# Fitting a nanobody to the bacterial lipoprotein Blc

This site on the outer membrane lipoprotein Blc poses a mixed chemical problem. Its loops carry oily aromatic rings beside charged arginines, and its strands offer polar groups. A binder must cover the surface while compensating for the water it displaces.

Target sequence: MSPAYPVLVALVWLTACASPMPQPLPTVGAVDLQRYAGTWYEIARLPNRFQSMCASDVRAHYAPEDGAIAVVNSCRTGDGKLERAEGVAHVVAGSAGSKLRVSFFRPFYGDYWILALDPDYRWVLVGEPAGRYAWVLARAPELDDATLARLLARADALGFARQAFVRTPHTGH

Starting nanobody: QLQLVESGGGLVQAGGSMRLSCAASRNIEDYGMGWHRQAPGKQRELVAKIFGDRTDYADSVKGRFTISRDNTKNTVYLQMNSLKVEDTAVYYCAAKTAMSSESYWGQGTQVTVSS

In silico complex, binder last:
């Protein structure tokens, strides 16, 4: 009875719902990218190899322009040299500014998701959906311990390795 | 500071194959890596790029060349198949990060394709 097989396949549908893609990493609802623009100091990060030369003073600068966002990263190396790199970011359609794609090595882009943002745009938690990278950024080269602890607890609740975060020193230059 | 050393160049007959290696002085997993080449009297041109497991190729080498890497050996490879006389050049390895405007370059290795 061939028709009985379609009914059995329908019952298998209930079990097929058991392995959808993992829940996406939630982001903030909307970001005003004009307010987000300007300089952000890195306060803490998950360690990554592309920043391994950076000893201190890690910063990012974002400038919206002509449907894109100009990105400038900088840091100071252990021997005092200033490193700078220019990149570009684009808003993911439909994300209301909460998800960006960033490139410093075209044609390859990485995910930049705004996971928590101060109502006054003074601090932010940024990550990417596989949990490999995350940053706490602020408008000043320091952030109070209570706020940082709250952001690291938020990162932990989202699945990031909270205990792996390292603090970023700033020399005031 | 990242240092890059190319090897594997030499003389090869047209239609042959050759593999270039680029040894890095440190872990390259999060670097954008690439191969460029410069023929006599020509400007340096991009051949291939790799970032993570994603690759991109110049049109002139698509289907003949393959870029790959082995992060455990800090090495990037360029497998060159179906070589043509026009592939004759000095081949350079390059690296770039999200934190530096300057690319790191190797010294180059000569590839000569004879017919």
């Amino acid at each position: 009875m061939s028709p009985a097989y379609p009914v059995l396949v329908a019952l298998v549908w209930l079990t097929a719902c058991a392995s959808p893609m993992p829940q996406p990493l939630p982001t903030v609802g909307a970001v005003d990218l004009q307010r987000y623009a300007g300089t952000w100091y890195e306060i803490a990060r998950l360690p990554n190899r592309f920043q391994s030369m950076c000893a201190s003073d890690v910063r990012a600068h974002y400038a919206p322009e002509d449907g894109a966002i100009a990105v400038v990263n900088s840091c100071r190396t252990g021997d005092g040299k200033l490193e700078r790199a220019e990149g570009v970011a684009h808003v993911v359609a439909g994300s209301a500014g909460s998800k960006l794609r960033v490139s410093f090595f075209r044609p390859f882009y990485g995910d930049y998701w705004i996971l928590a943002l101060d109502p006054d745009y003074r601090w932010v938690l940024v990550g990417e959906p596989a949990g490999r990278y995350a940053w706490v950024l602020a408008r000043a080269p320091e952030l109070d311990d209570a706020t940082l602890a709250r952001l690291l607890a938020r990162a932990d609740a989202l699945g990031f390795a909270r205990q792996a975060f390292v603090r970023t020193p700033h020399t005031g230059h | 500071q990242l240092q890059l050393v190319e090897s594997g160049g030499g003389l090869v007959q047209a239609g042959g194959s050759m593999r270039l290696s680029c040894a890095a002085s440190r872990n390259i997993e999060d670097y954008g890596m690439g191969w460029h080449r410069q023929a006599p009297g020509k400007q340096r041109e991009l051949v291939a790029k790799i970032f993570g497991d994603r690759t991109d190729y110049a049109d002139s080498v698509k289907g003949r060349f393959t870029i790959s890497r082995d992060n455990t050996k800090n090495t990037v490879y360029l497998q060159m198949n179906s070589l043509k006389v026009e592939d004759t050049a000095v081949y350079y390895c390059a690296a770039k990060t999200a934190m530096s405007s300057e690319s790191y370059w190797g010294q180059g290795t000569q590839v000569t394709v004879s017919s």

All structures, and every gain or loss in binding, are computed predictions that no measurement has confirmed. Numbering is sequential along each chain, without an antibody scheme. Each design modifies the parent sequence, the best nanobody so far, and its substitutions carry forward only if it comes out ahead.

## Design 1: threonine 97 to serine, serine 100 to glycine

What happens when two side chains shrink in CDR3, the third binding loop?

Prediction: The calculation disfavors the pair. Binder Thr97 rests against target Phe50 and Met53, whereas serine only grazes Met53. Glycine cannot keep Ser100's hydrogen bond to target Glu83, and hydrogen bonds to target Arg49 and Asn73 also disappear.

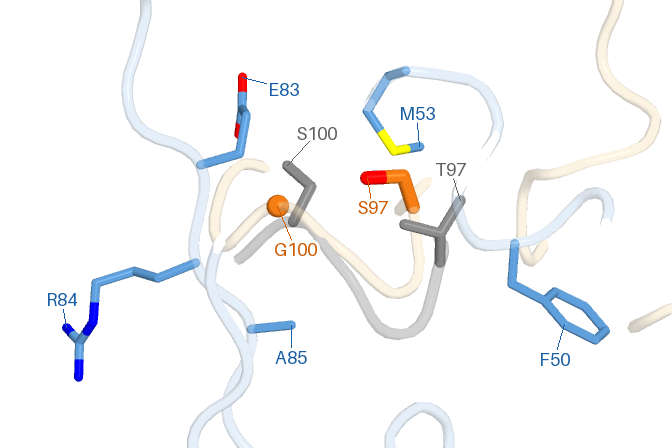
Threonine 97 to serine and serine 100 to glycine, with old side chains gray, new ones orange, and target residues including Met53 and Glu83 blue. Throughout, dashed lines are the polar contacts of just the one model drawn; the text follows the consensus of the predictions, so the two can differ.

## Design 2: phenylalanine 51 to tryptophan, aspartate 56 to arginine

How does CDR2 respond to a larger ring and a reversed charge?

Prediction: The change is predicted to be neutral, so the parent sequence stays. Tryptophan keeps target Phe105 and Phe108 and adds Tyr109 and Gly110, while binder position 56 keeps target Pro107 but loses Phe108. These effects may cancel.

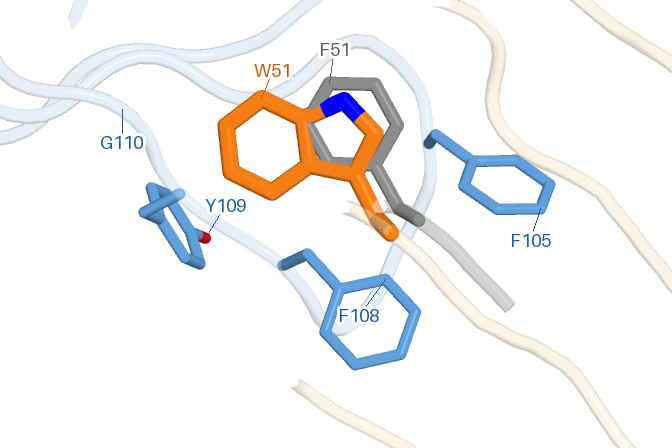
Phenylalanine 51 to tryptophan, with target Phe105, Phe108, Tyr109 and Gly110.

## Design 3: asparagine 27 to arginine, lysine 49 to methionine, serine 100 to histidine

What follows from changing all three loops?

Prediction: This design comes out far behind. The original residues hydrogen-bond to target Arg49, the Arg106 backbone and Glu83, respectively. Disrupting those bonds may matter, but the variant cannot be placed reliably.

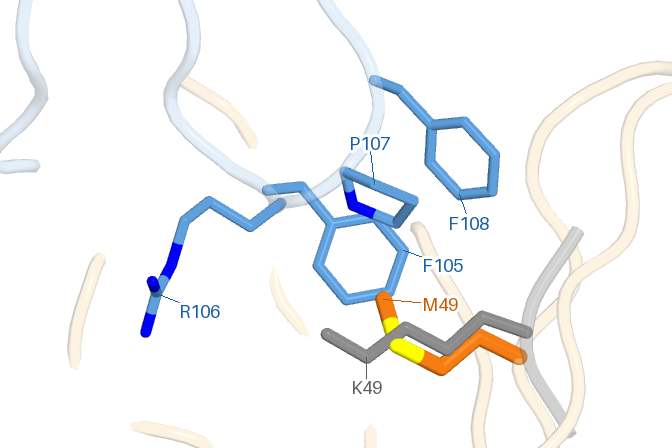
Lysine 49 to methionine, with target Phe105 through Phe108.

## Design 4: glycine 32 to serine, isoleucine 50 to leucine

Do modest substitutions in CDR1 and CDR2 register?

Prediction: They are predicted to be deleterious. Both original residues merely brush the target's Phe105 loop, and the variant's placement is uncertain, so contacts do not explain the result.

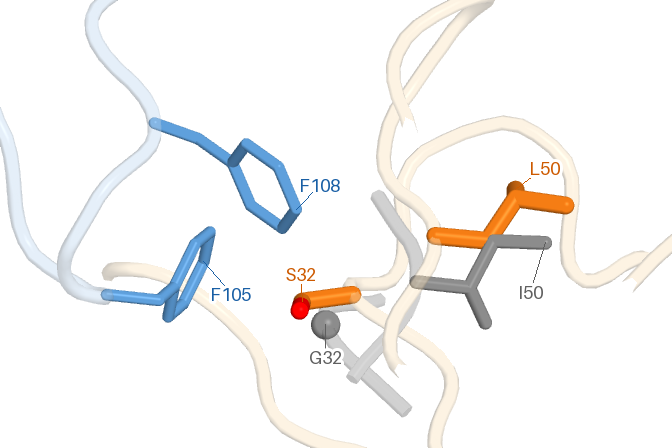
Glycine 32 to serine and isoleucine 50 to leucine, with target Phe105 and Phe108.

## Design 5: threonine 55 to methionine, methionine 99 to alanine, serine 100 to asparagine

What if CDR2 gains a methionine while CDR3 becomes less oily?

Prediction: The calculation strongly disfavors this. Binder Thr55 hardly meets the target, but Met99 nestles among target residues including Met53, Cys54 and Cys75, and binder Ser100 bonds to target Glu83. Alanine probably leaves methionine's niche unfilled, though no dependable structure emerges.

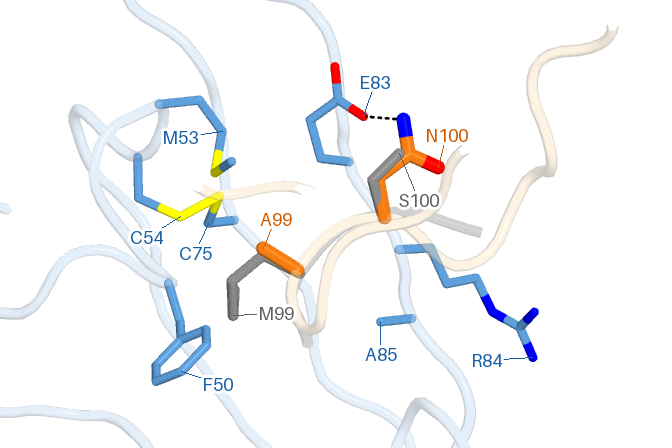
Methionine 99 to alanine and serine 100 to asparagine, with target Met53, Cys54, Cys75 and Glu83.

## Design 6: methionine 99 to leucine, serine 101 to glycine

How does CDR3 take a branched side chain and a freer backbone?

Prediction: The pair is predicted to be strongly deleterious. No reliable complex results. Leucine may fit methionine's niche poorly, or glycine may loosen the backbone pairing of binder Ser101 with target Arg84.

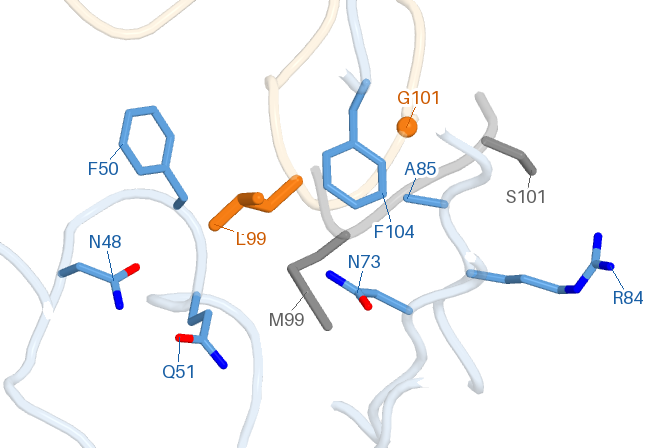
Methionine 99 to leucine and serine 101 to glycine, with target Phe50, Asn73 and Arg84.

## Design 7: phenylalanine 51 to leucine, glycine 52 to glutamate

What if CDR2 loses a ring and acquires an acid?

Prediction: This design comes out ahead and becomes the parent sequence. Leucine keeps target Phe108 but releases Phe105. Where glycine has no steady contact, glutamate forms a salt bridge with target Arg132, which plausibly outweighs the lost packing.

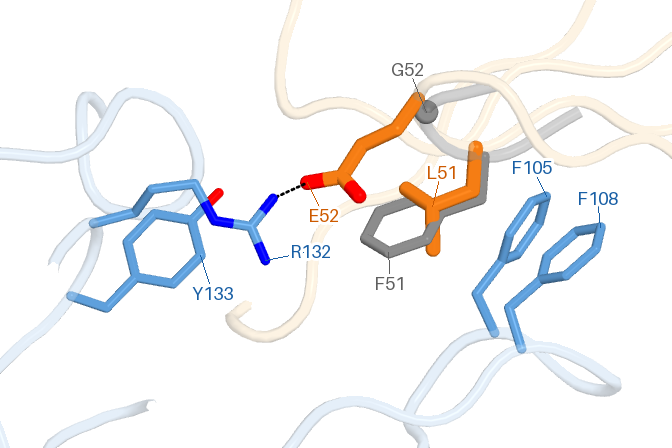
Phenylalanine 51 to leucine and glycine 52 to glutamate, with target Phe105, Phe108 and Arg132.

## Design 8: leucine 51 to phenylalanine, methionine 99 to phenylalanine, serine 101 to proline

How do rings fare across CDR2 and CDR3?

Prediction: The calculation disfavors them. Binder Phe51 regains target Phe105, and binder Phe99 adds target Val58. However, proline, which lacks an amide hydrogen, loses the backbone bond to target Arg84, and the bond to target Glu83 also goes. Extra packing apparently cannot compensate.

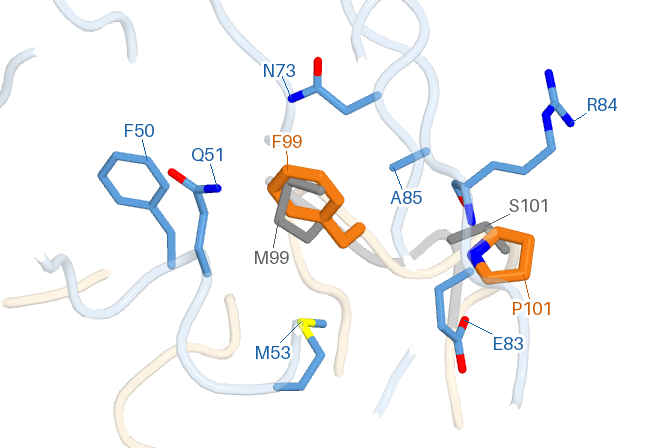
Methionine 99 to phenylalanine and serine 101 to proline, with target Met53, Glu83 and Arg84.

## Design 9: lysine 49 to asparagine, aspartate 56 to glutamate

What do a neutral amide and a longer acid do in CDR2?

Prediction: They come out behind. Both positions keep their contacts along target Phe105 to Phe108, but binder Glu52 loses its salt bridge to target Arg132, suggesting an indirect cost.

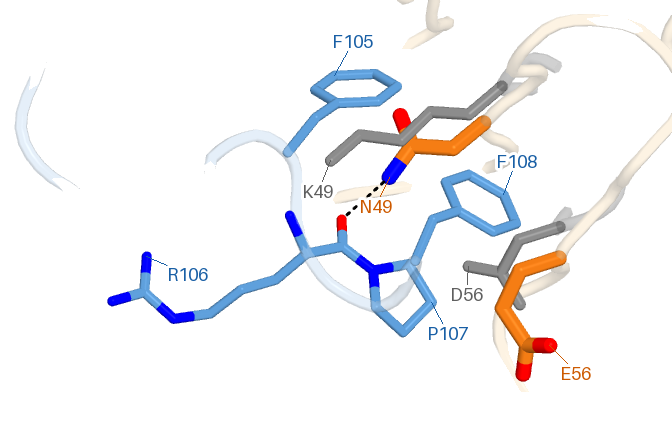
Lysine 49 to asparagine and aspartate 56 to glutamate, with target Phe105 through Phe108.

## Design 10: serine 100 to isoleucine, serine 101 to tryptophan

What if two CDR3 serines become bulky and hydrophobic?

Prediction: The change is predicted to be deleterious. Isoleucine trades the hydrogen bond to target Glu83 for contact with Met53, which binder Met99 loses. Tryptophan preserves backbone pairing with target Arg84 and adds Ala85. The lost polar bond may contribute.

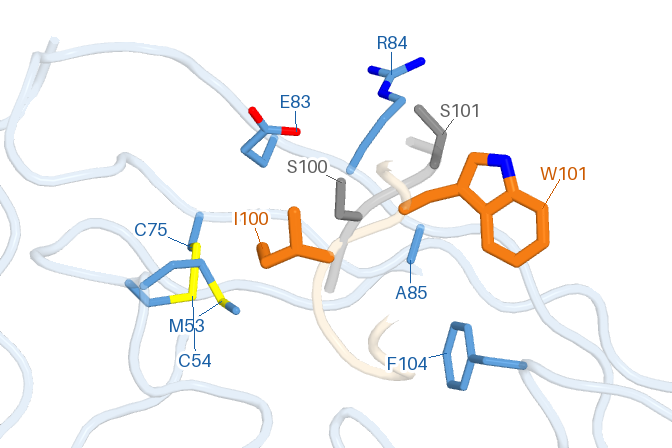
Serine 100 to isoleucine and serine 101 to tryptophan, with target Met53, Glu83, Arg84 and Ala85.

## Design 11: leucine 51 to phenylalanine, aspartate 56 to tyrosine

Does a more aromatic CDR2 suit this site?

Prediction: It is disfavored by the calculation. Phenylalanine recovers target Phe105, and tyrosine touches the same residues as aspartate. Binder Glu52 again loses its bridge to target Arg132, a possible cause.

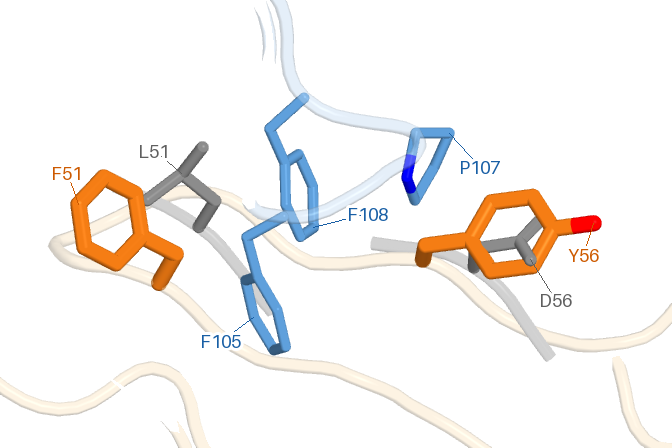
Leucine 51 to phenylalanine and aspartate 56 to tyrosine, with target Phe105, Pro107 and Phe108.

## Design 12: glutamate 29 to aspartate, aspartate 30 to alanine, aspartate 56 to alanine

What comes of trimming three acids in CDR1 and CDR2?

Prediction: The set is predicted to be beneficial and carries forward. Binder positions 29 and 30 give up a salt bridge and a hydrogen bond to target Arg49, which now pairs with binder Glu52. Binder Leu51 and Glu52 gain target Phe50, while binder Ala56 still covers target Pro107 and Phe108. The benefit may come from this rearrangement.

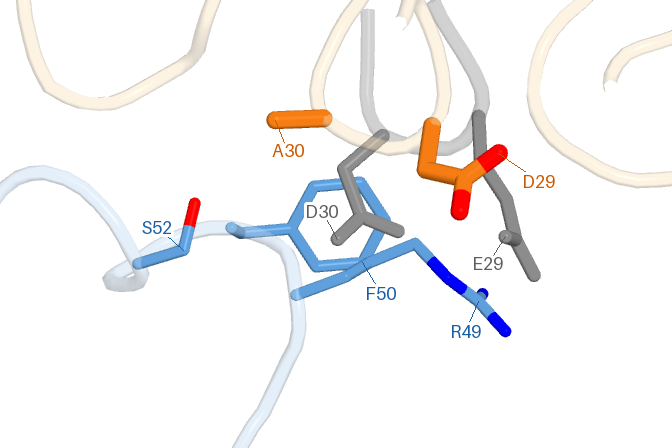
Glutamate 29 to aspartate and aspartate 30 to alanine, with target Arg49, Phe50 and Ser52 and the old binder overlaid on the new pose.

## Design 13: arginine 54 to phenylalanine, serine 101 to arginine

What if CDR2 loses an arginine and CDR3 gains one?

Prediction: This design falls far behind. Binder Arg54 lies against target Phe108 and bonds to the Tyr109 backbone, which a phenylalanine side chain cannot do. Backbone pairing with target Arg84 may also suffer, but the variant has no trustworthy placement.

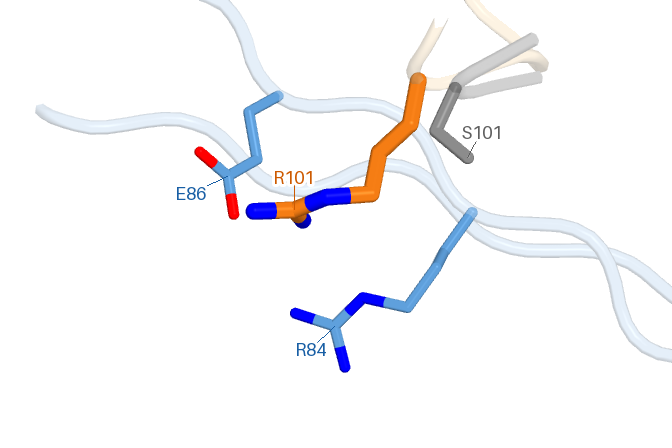
Serine 101 to arginine, overlaid on the earlier design's pose, with target Arg84 and Glu86.

## Design 14: alanine 98 to leucine, serine 103 to tyrosine

What happens when two small CDR3 residues grow?

Prediction: The calculation strongly favors the pair, and both join the parent sequence. Alanine touches only target Phe104, whereas leucine also reaches Phe50 and Phe105. Tyrosine meets target Phe105 where serine has no steady contact. Binder Lys96 and Met99 gain hydrogen bonds to the backbones of target Phe104 and Arg84, respectively, although binder Glu52 loses one to target Tyr133. Burying the aromatic rings likely helps, but neither substitution is tested alone.

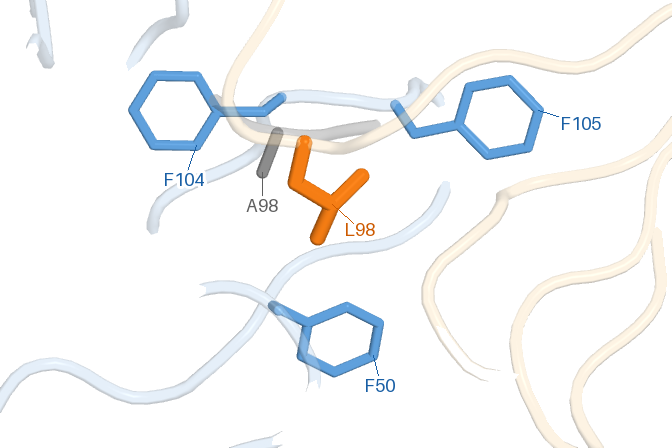
Alanine 98 to leucine, with target Phe50, Phe104 and Phe105.

## Design 15: lysine 49 to serine, serine 100 to tyrosine

How does shortening a CDR2 residue combine with enlarging one in CDR3?

Prediction: The combination is predicted to be strongly deleterious. Both positions still touch the target but lose their hydrogen bonds to its Arg106 backbone and Glu83. Binder Glu52 regains target Tyr133 but loses the Arg49 salt bridge, and binder Met99 loses its bond to target Arg84.

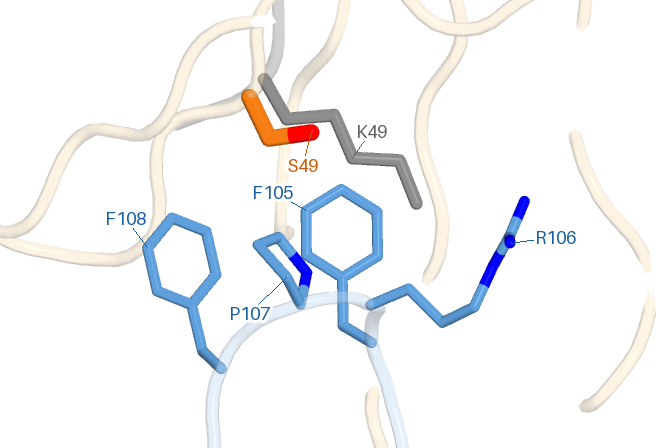
Lysine 49 to serine, with target Phe105 through Phe108.

## What this target wants from a binder

Design 14 is the best overall, with a confidently modelled interface and predicted binding far better than the start. It carries Asp29, Ala30, Leu51, Glu52, Ala56, Leu98 and Tyr103.

Final sequence: QLQLVESGGGLVQAGGSMRLSCAASRNIDAYGMGWHRQAPGKQRELVAKILEDRTAYADSVKGRFTISRDNTKNTVYLQMNSLKVEDTAVYYCAAKTLMSSEYYWGQGTQVTVSS

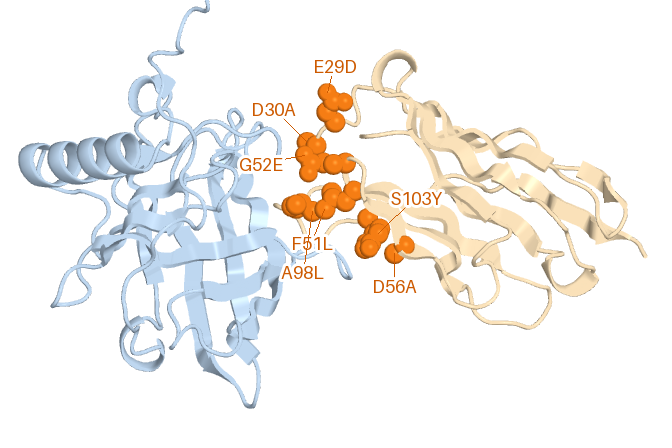
The final complex, with target pale blue, binder pale orange and side chains that differ from the start as orange spheres.

The predictions favor hydrophobic cover for the target's phenylalanines, supplied by binder Leu51, Ala56, Leu98 and Tyr103, and a flexible methionine at binder position 99 beside target Cys54 and Cys75. They also favor an acid at binder position 52, within reach of a target arginine.

Hydrogen bonds complete the modelled interface: binder Lys49, Arg54 and Lys96 reach the target's loop backbone, small Ser100 meets target Glu83, and the backbones of binder Met99 and Ser101 pair with target Arg84. Every design replacing binder Lys49, Arg54, Met99, Ser100 or Ser101 is disfavored, though always with other substitutions present. The calculations argue against adding bulk at the expense of these polar bonds.